An arginine at the very end of the target chain marked one edge of the site, beside a surface formed mostly by strands. The target was a bacterial putative repeat protein of the TIGR04076 family, and the binder was a nanobody. All structures and binding effects here were computed and would need confirming by experiment.

Target sequence: MGAQKARDLIVAVVAVKGRCPVYREGDSFTIAAGFKLLARQPLCLHALAVILPYYVALSRGVSPVALGLARAGDAAYLQCPDPCDLTGGGTVVFRVEPLR

Starting nanobody, numbered sequentially rather than by an antibody scheme: EVQLVESGGGLVKPGGSLRLSCAASGFTFSKYNMAWFRQAPGKEREFVSAIWYDGVTANADSVKGRFTISRDNAKNSLYLQMNSLRAEDTAVYYCAASREFLNSNEVEYWGQGTLVTVSS

Predicted structure:
Amino acid sequence: MGAQKARDLIVAVVAVKGRCPVYREGDSFTIAAGFKLLARQPLCLHALAVILPYYVALSRGVSPVALGLARAGDAAYLQCPDPCDLTGGGTVVFRVEPLR
Amino acid sequence: EVQLVESGGGLVKPGGSLRLSCAASGFTFSKYNMAWFRQAPGKEREFVSAIWYDGVTANADSVKGRFTISRDNAKNSLYLQMNSLRAEDTAVYYCAASREFLNSNEVEYWGQGTLVTVSS
Repeated sequence: MGAQKARDLIVAVVAVKGRCPVYREGDSFTIAAGFKLLARQPLCLHALAVILPYYVALSRGVSPVALGLARAGDAAYLQCPDPCDLTGGGTVVFRVEPLR
Repeated sequence: EVQLVESGGGLVKPGGSLRLSCAASGFTFSKYNMAWFRQAPGKEREFVSAIWYDGVTANADSVKGRFTISRDNAKNSLYLQMNSLRAEDTAVYYCAASREFLNSNEVEYWGQGTLVTVSS
């Protein structure tokens, strides 16, 4: 935590392959103030595991392109770890973008 | 005064196609994320498709491969091409606009809706 200005991040579900028990396309939640998780629905802990390494950097303005999470722009793309063809669950792609 | 005006709804047979339009005014269209939602009688309003300001799209599983969302920033217009229509697609379709969030309870602006009926 600190006096550094952290931008809020919007996490949105842009794709689901298979049958995810938690997420559907169009779902979203917020990582506020660079550390607070604000959600109005259940969140998958496995999916959070792929977001956690990046939210600090993304909230402090590190480019998604520099992080290897996008081709261009301010939105990062991350995939949950579920290989749904082998598990019967769902593979989810998240878009993570600073609040504009 | 923001306005979102849907058009293109109507009666169509199963397997048919329909194109919905939403004319937008009162905000900088190119900076907004846009979406279609629908509500069938007796059901909650549900997400159908979204397109972000940069052109990235998302589709509900029930419409993937059949519906295509698009936008024309020069015309301030949002479209939904609906192919291979089924009876369960019968609903009132709503245009939605938001700068940030596209959850149904956080959408900033809603249109009035256009009725799509898929029936033999």

The starting design was the first lead. R99D changed a CDR3 arginine whose backbone hydrogen-bonded to target R100, the terminal arginine. The result was a predicted loss. The mutant could not be placed reliably on the target, so why an acid failed near a basic residue remained unclear.

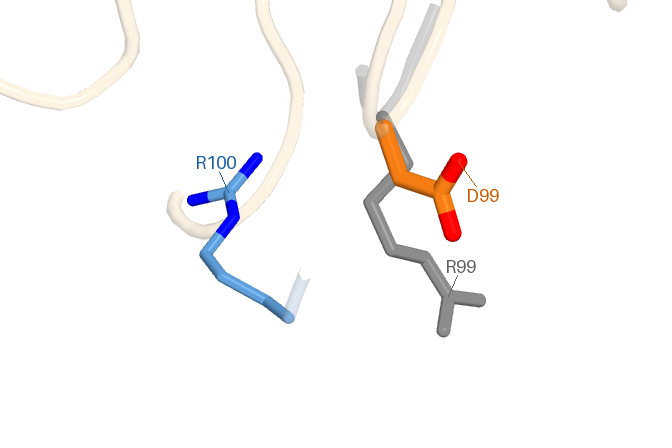
R99D beside target R100, with the old side chain gray, the new one orange and the target blue. Each close-up shows one of several predicted models, with close polar atoms joined by dashes; only those that persist from model to model count as bonds in the text.

F101S replaced a CDR3 phenylalanine that rested against target I10. Predicted binding was stronger, and this mutant became the current lead. The serine hydrogen-bonded to target S28, while binder N103 added packing against S28 and a bond to its backbone. A small hydroxyl probably suited this polar spot better than a ring.

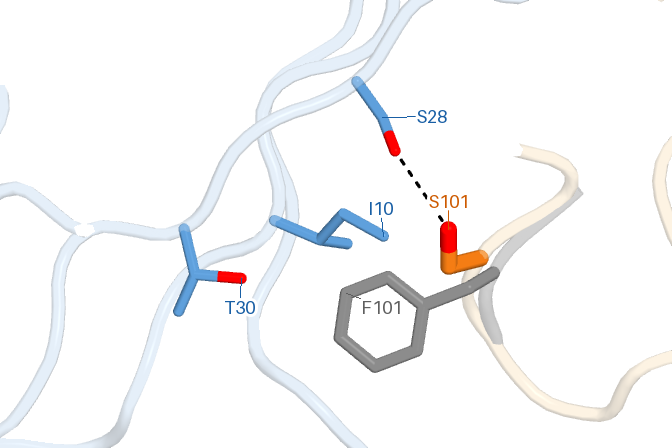
F101S with target I10, S28 and T30.

In CDR2, Y53W altered a tyrosine that hydrogen-bonded to target E97 and lay against E97 and R100. It gave a large predicted loss, with no dependable binding pose. Tryptophan is bulkier and lacks the hydroxyl, and either difference may have mattered.

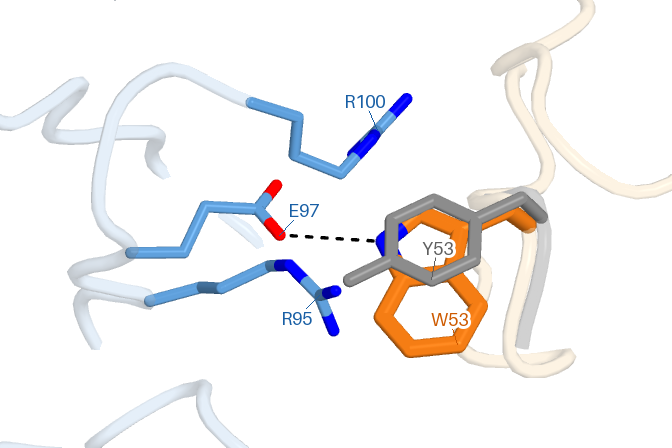
Y53W with target R95, E97 and R100.

N33S shortened a CDR1 asparagine that only grazed target R100. It was predicted to be strongly deleterious. No reliable complex emerged, and so faint a contact did not explain the loss.

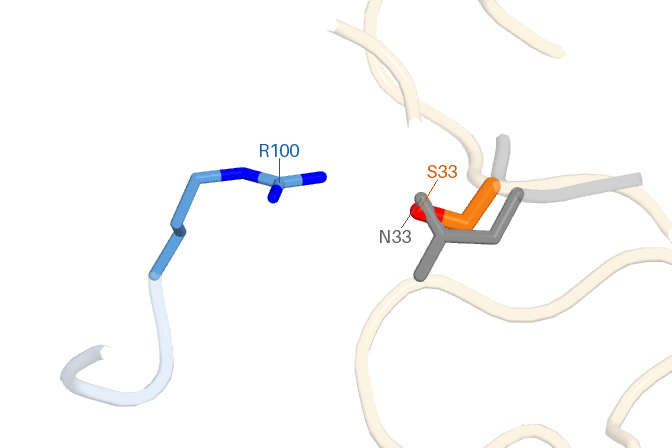
N33S near target R100.

Y53R/N59A replaced both the tyrosine against target E97 and R100 and a CDR2 asparagine that brushed target E25. Predicted binding was much weaker, and the pose was uncertain. Arginine could in principle pair with E97, but target R95 and R100 may have repelled it. Neither mutation was tested alone.

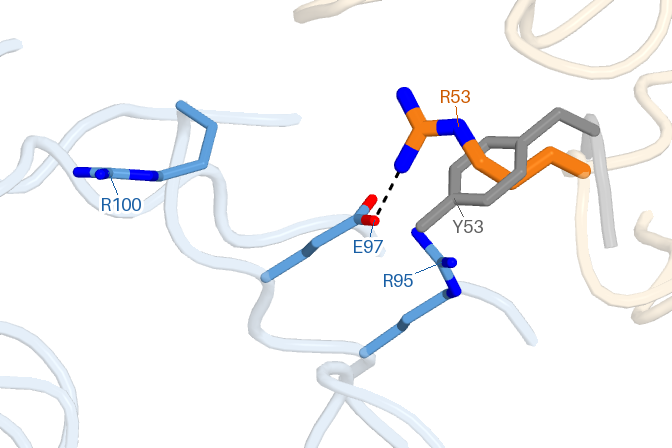
Y53R among target R95, E97 and R100.

V56Y enlarged a CDR2 valine in marginal contact with target Y77 and R95. A large predicted loss followed. The mutant had no convincing pose, possibly because the rigid ring did not fit the available space.

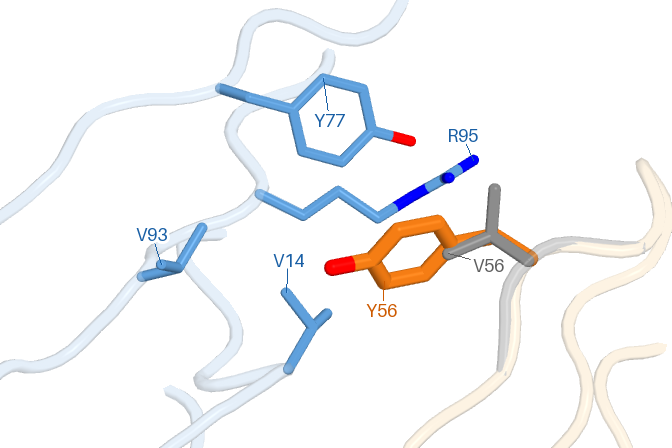
V56Y laid onto the earlier design's pose, with target V14, Y77, V93 and R95.

W52V cut back the CDR2 tryptophan that covered target V14 and R95. The mutation was predicted to be highly deleterious, and the binder's placement became unreliable. Valine probably could not span a hydrophobic side chain and an arginine as the broad indole did.

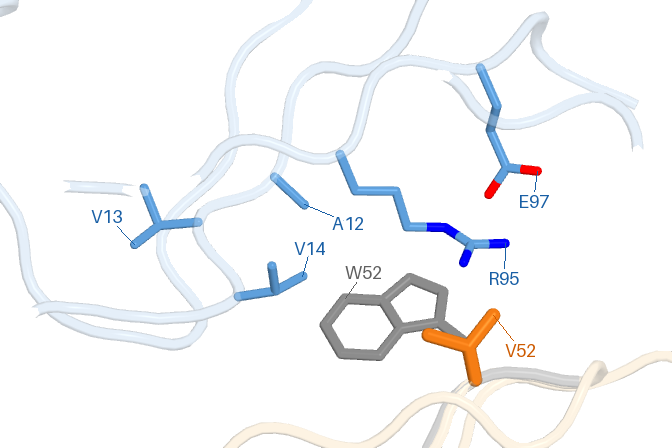
W52V overlaid on the earlier pose, with target A12, V13, V14, R95 and E97.

N105Q lengthened a CDR3 asparagine lying against target R40. It was predicted to be neutral and was not kept. Glutamine added a hydrogen bond to R40, and binder V56 met target Y77, but binder N103 lost its contacts with target S28. These changes may have cancelled out.

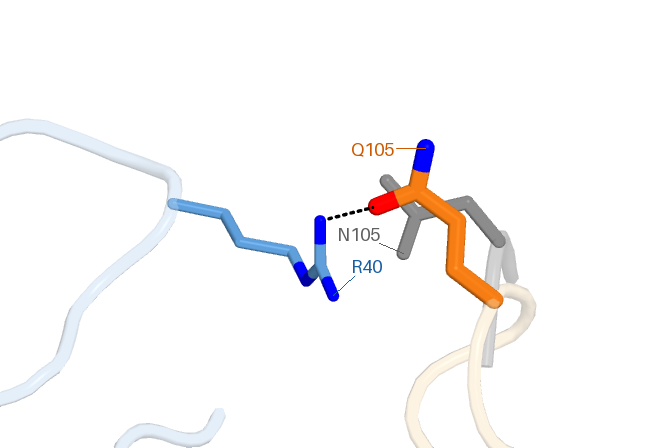
N105Q beside target R40.

N33P/T57L changed two binder residues at the fringes of target R100 and V14, respectively. Predicted binding was weaker. P33 held no consistent contact, and L57 still only skimmed V14. CDR2 gained contacts with target A12, V14 and E25, but binder K31 and E100 lost hydrogen bonds to target R100, which perhaps mattered more.

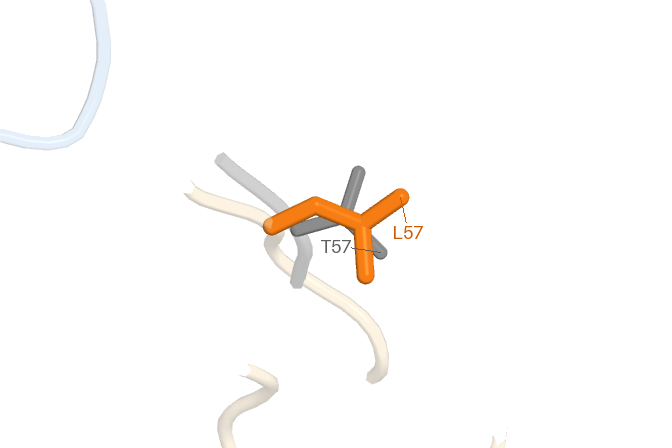
T57L, with no target residue close enough to draw.

K31V/Y53V replaced a CDR1 lysine, whose backbone bonded to target R100, and the tyrosine contacting target E97 and R100. The pair produced a large predicted loss and no trustworthy pose. Losing the tyrosine was a plausible cause, although its share was not isolated.

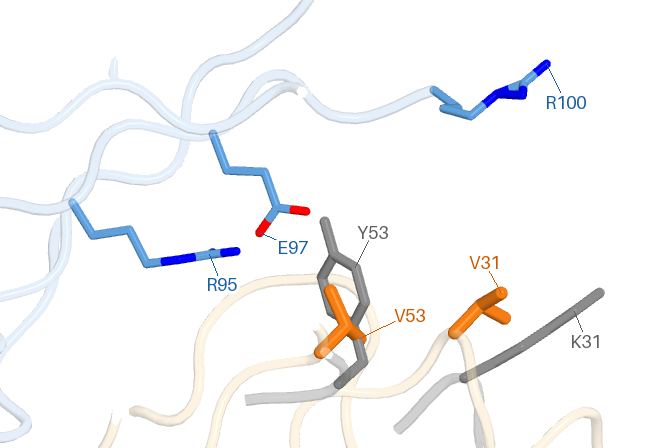
K31V/Y53V with target R95, E97 and R100.

K31D reversed the charge of that same lysine next to target R100. It was predicted to be beneficial and joined F101S in the current lead. The backbone bond persisted, binder V56 settled against target Y77, and binder N103 lost its packing with target S28. No new salt bridge appeared, so the benefit may have come from a better general charge match near the arginine.

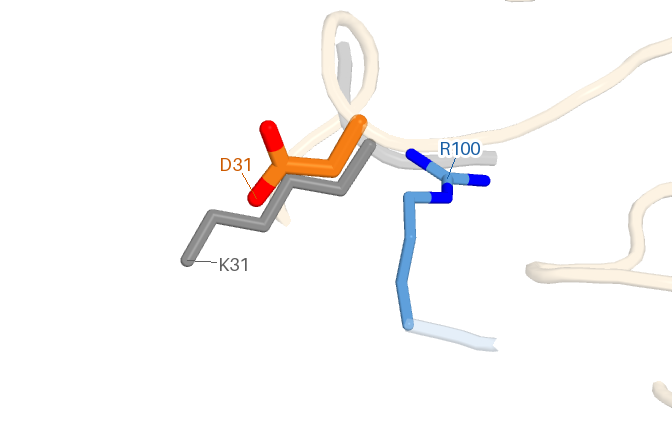
K31D next to target R100.

E100Y exchanged a CDR3 glutamate that lay against target L99 and R100 and bonded to the latter's backbone. Predicted binding was essentially unchanged, and the lead stood. Tyrosine kept the L99 contact and the hydrogen bond but not the R100 packing, while binder N103 again packed against target S28. The negative charge appeared dispensable.

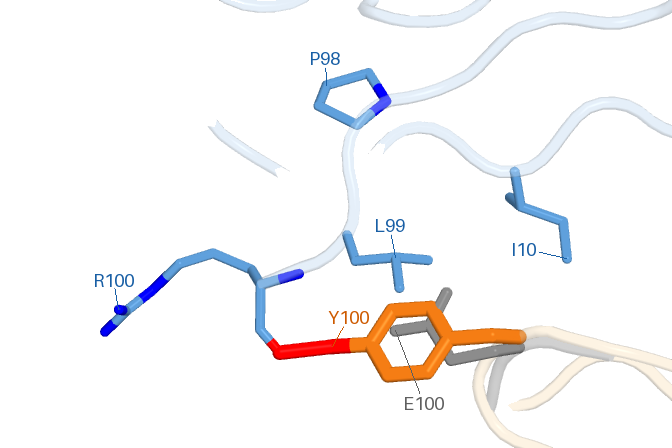
E100Y with target I10, P98, L99 and R100.

D54W replaced the CDR2 aspartate that formed a salt bridge with target R95. The predicted loss was large, and no pose could be assigned with confidence. Removing the charge pair, adding bulk or both were likely responsible.

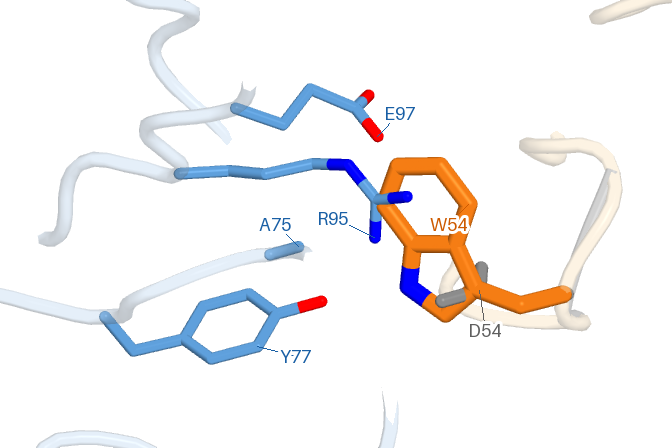
D54W laid onto the earlier pose, with target A75, Y77, R95 and E97.

W52Y put a smaller aromatic in place of the tryptophan, which now contacted target A12, V14 and R95. Predicted binding was far weaker, without a reliable pose. Together with W52V, this suggested that the surface needed the indole's size and shape, beyond aromatic or hydrophobic character alone.

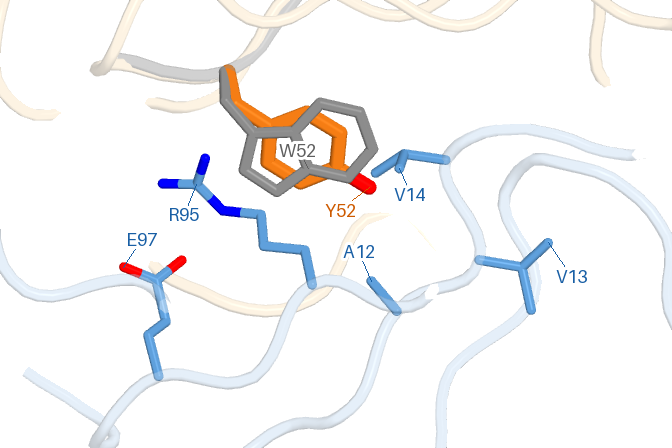
W52Y overlaid on the earlier pose, with target A12, V13, V14, R95 and E97.

Y53W was repeated on the K31D/F101S lead, where the tyrosine hydrogen-bonded to target R95 and E97 and rested against E97 and R100. It was predicted to be deleterious. Tryptophan retained only the R100 packing, supporting the idea that the hydroxyl's bonds mattered.

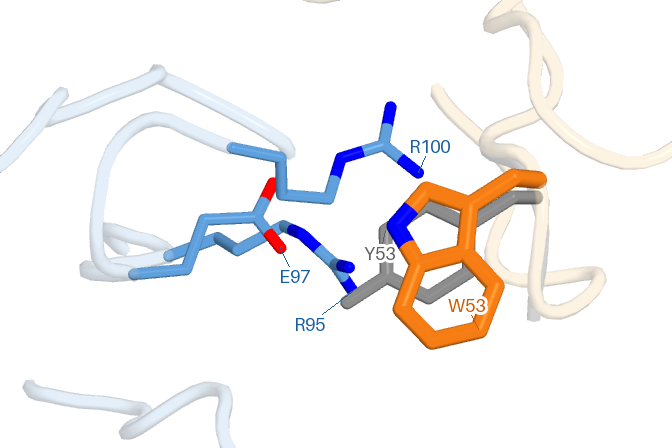
Y53W beside target R95, E97 and R100.

V56P changed the valine that now leaned on target Y77. It brought a large predicted loss. Proline scarcely reached target Y77 and R95, and its constrained backbone may also have distorted CDR2.

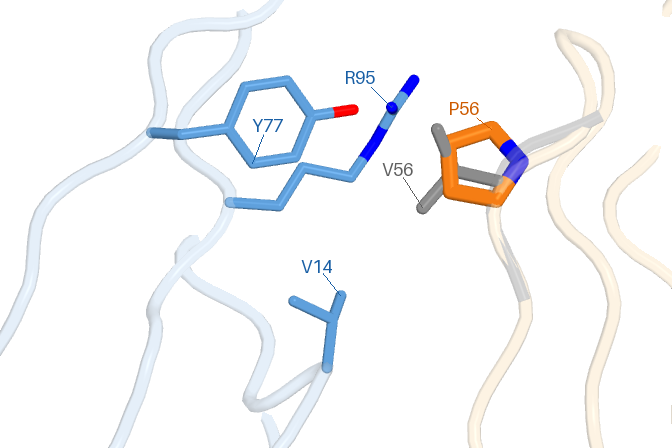
V56P with target V14, Y77 and R95.

R99Q/E106Q neutralized two CDR3 charges. Binder R99 had bonded through its backbone to target R100 despite their like charges, and binder E106 had formed a salt bridge with target R40. Predicted binding was much weaker. Both glutamines made only glancing contacts, binder E100 lost its bond to target R100, and binder A58 left target E25. Any relief of repulsion was probably outweighed by these losses.

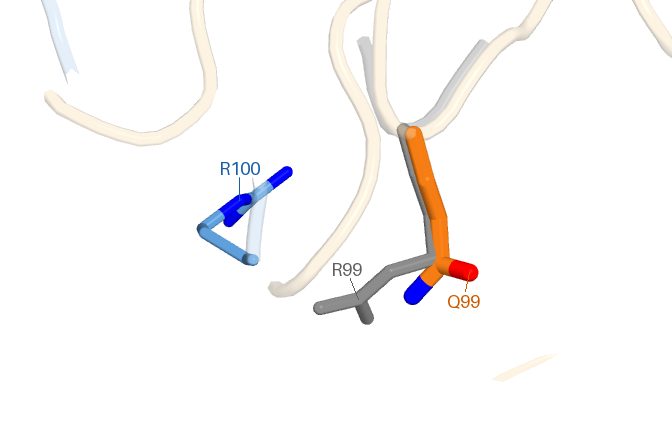
R99Q near target R100.

V56L/E100N changed the valine against target Y77 and the glutamate against target L99 and R100. It gave a large predicted gain and became the current lead. Leucine reached both target V14 and Y77, while asparagine kept the L99 packing and the bond to the R100 backbone. Binder R99 no longer held its charge close to target R100, and binder A58 lost contact with target E25. Flexible leucine may have filled space that tyrosine and proline fitted poorly, but neither mutation could be credited alone.

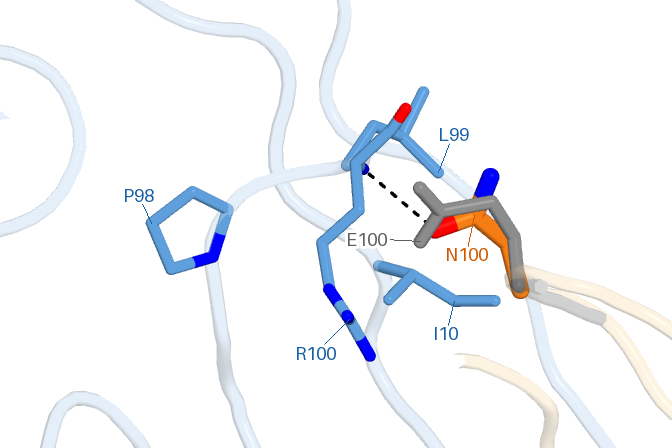
E100N with target I10, P98, L99 and R100.

The best design overall was K31D/V56L/E100N/F101S, with a confidently modelled interface and much stronger predicted binding than the start.

Final sequence: EVQLVESGGGLVKPGGSLRLSCAASGFTFSDYNMAWFRQAPGKEREFVSAIWYDGLTANADSVKGRFTISRDNAKNSLYLQMNSLRAEDTAVYYCAASRNSLNSNEVEYWGQGTLVTVSS

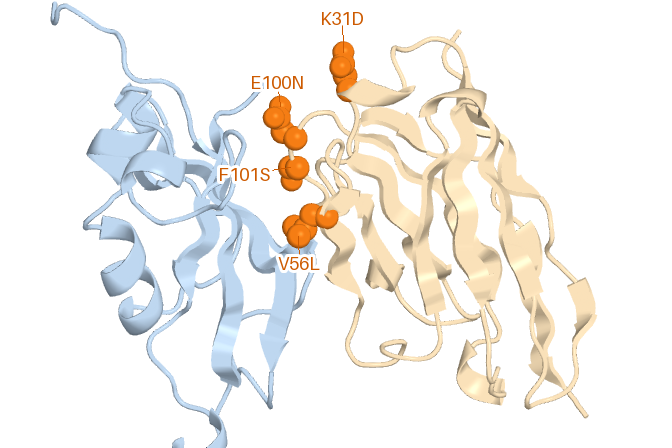
The final complex, with the target pale blue, the binder pale orange and side chains that differ from the start as orange spheres.

The predictions favored a binder whose CDR2 closely matched the target's strands. That meant a broad indole at 52 over target V14 and R95, a tyrosine at 53 bonding to target R95 and E97, and an aspartate at 54 paired with R95. Position 56 favored an aliphatic side chain, with leucine spanning target V14 and Y77 in the best design. Framework F47 and K64, never varied, added contacts around target E25.

Around that core, the predictions favored aspartate over lysine at binder 31 and a small hydroxyl at 101, which joined binder N103 in bonding to target S28. Binder 100 accepted several side chains able to touch target L99 and bond to the backbone of target R100. Binder N33, R99 and E106, the partner of target R40, were best retained, though E106 was changed only in a pair. The mutations to avoid were any of those tried at binder 52, 53 and 54, even aromatic swaps, and tyrosine or proline at 56.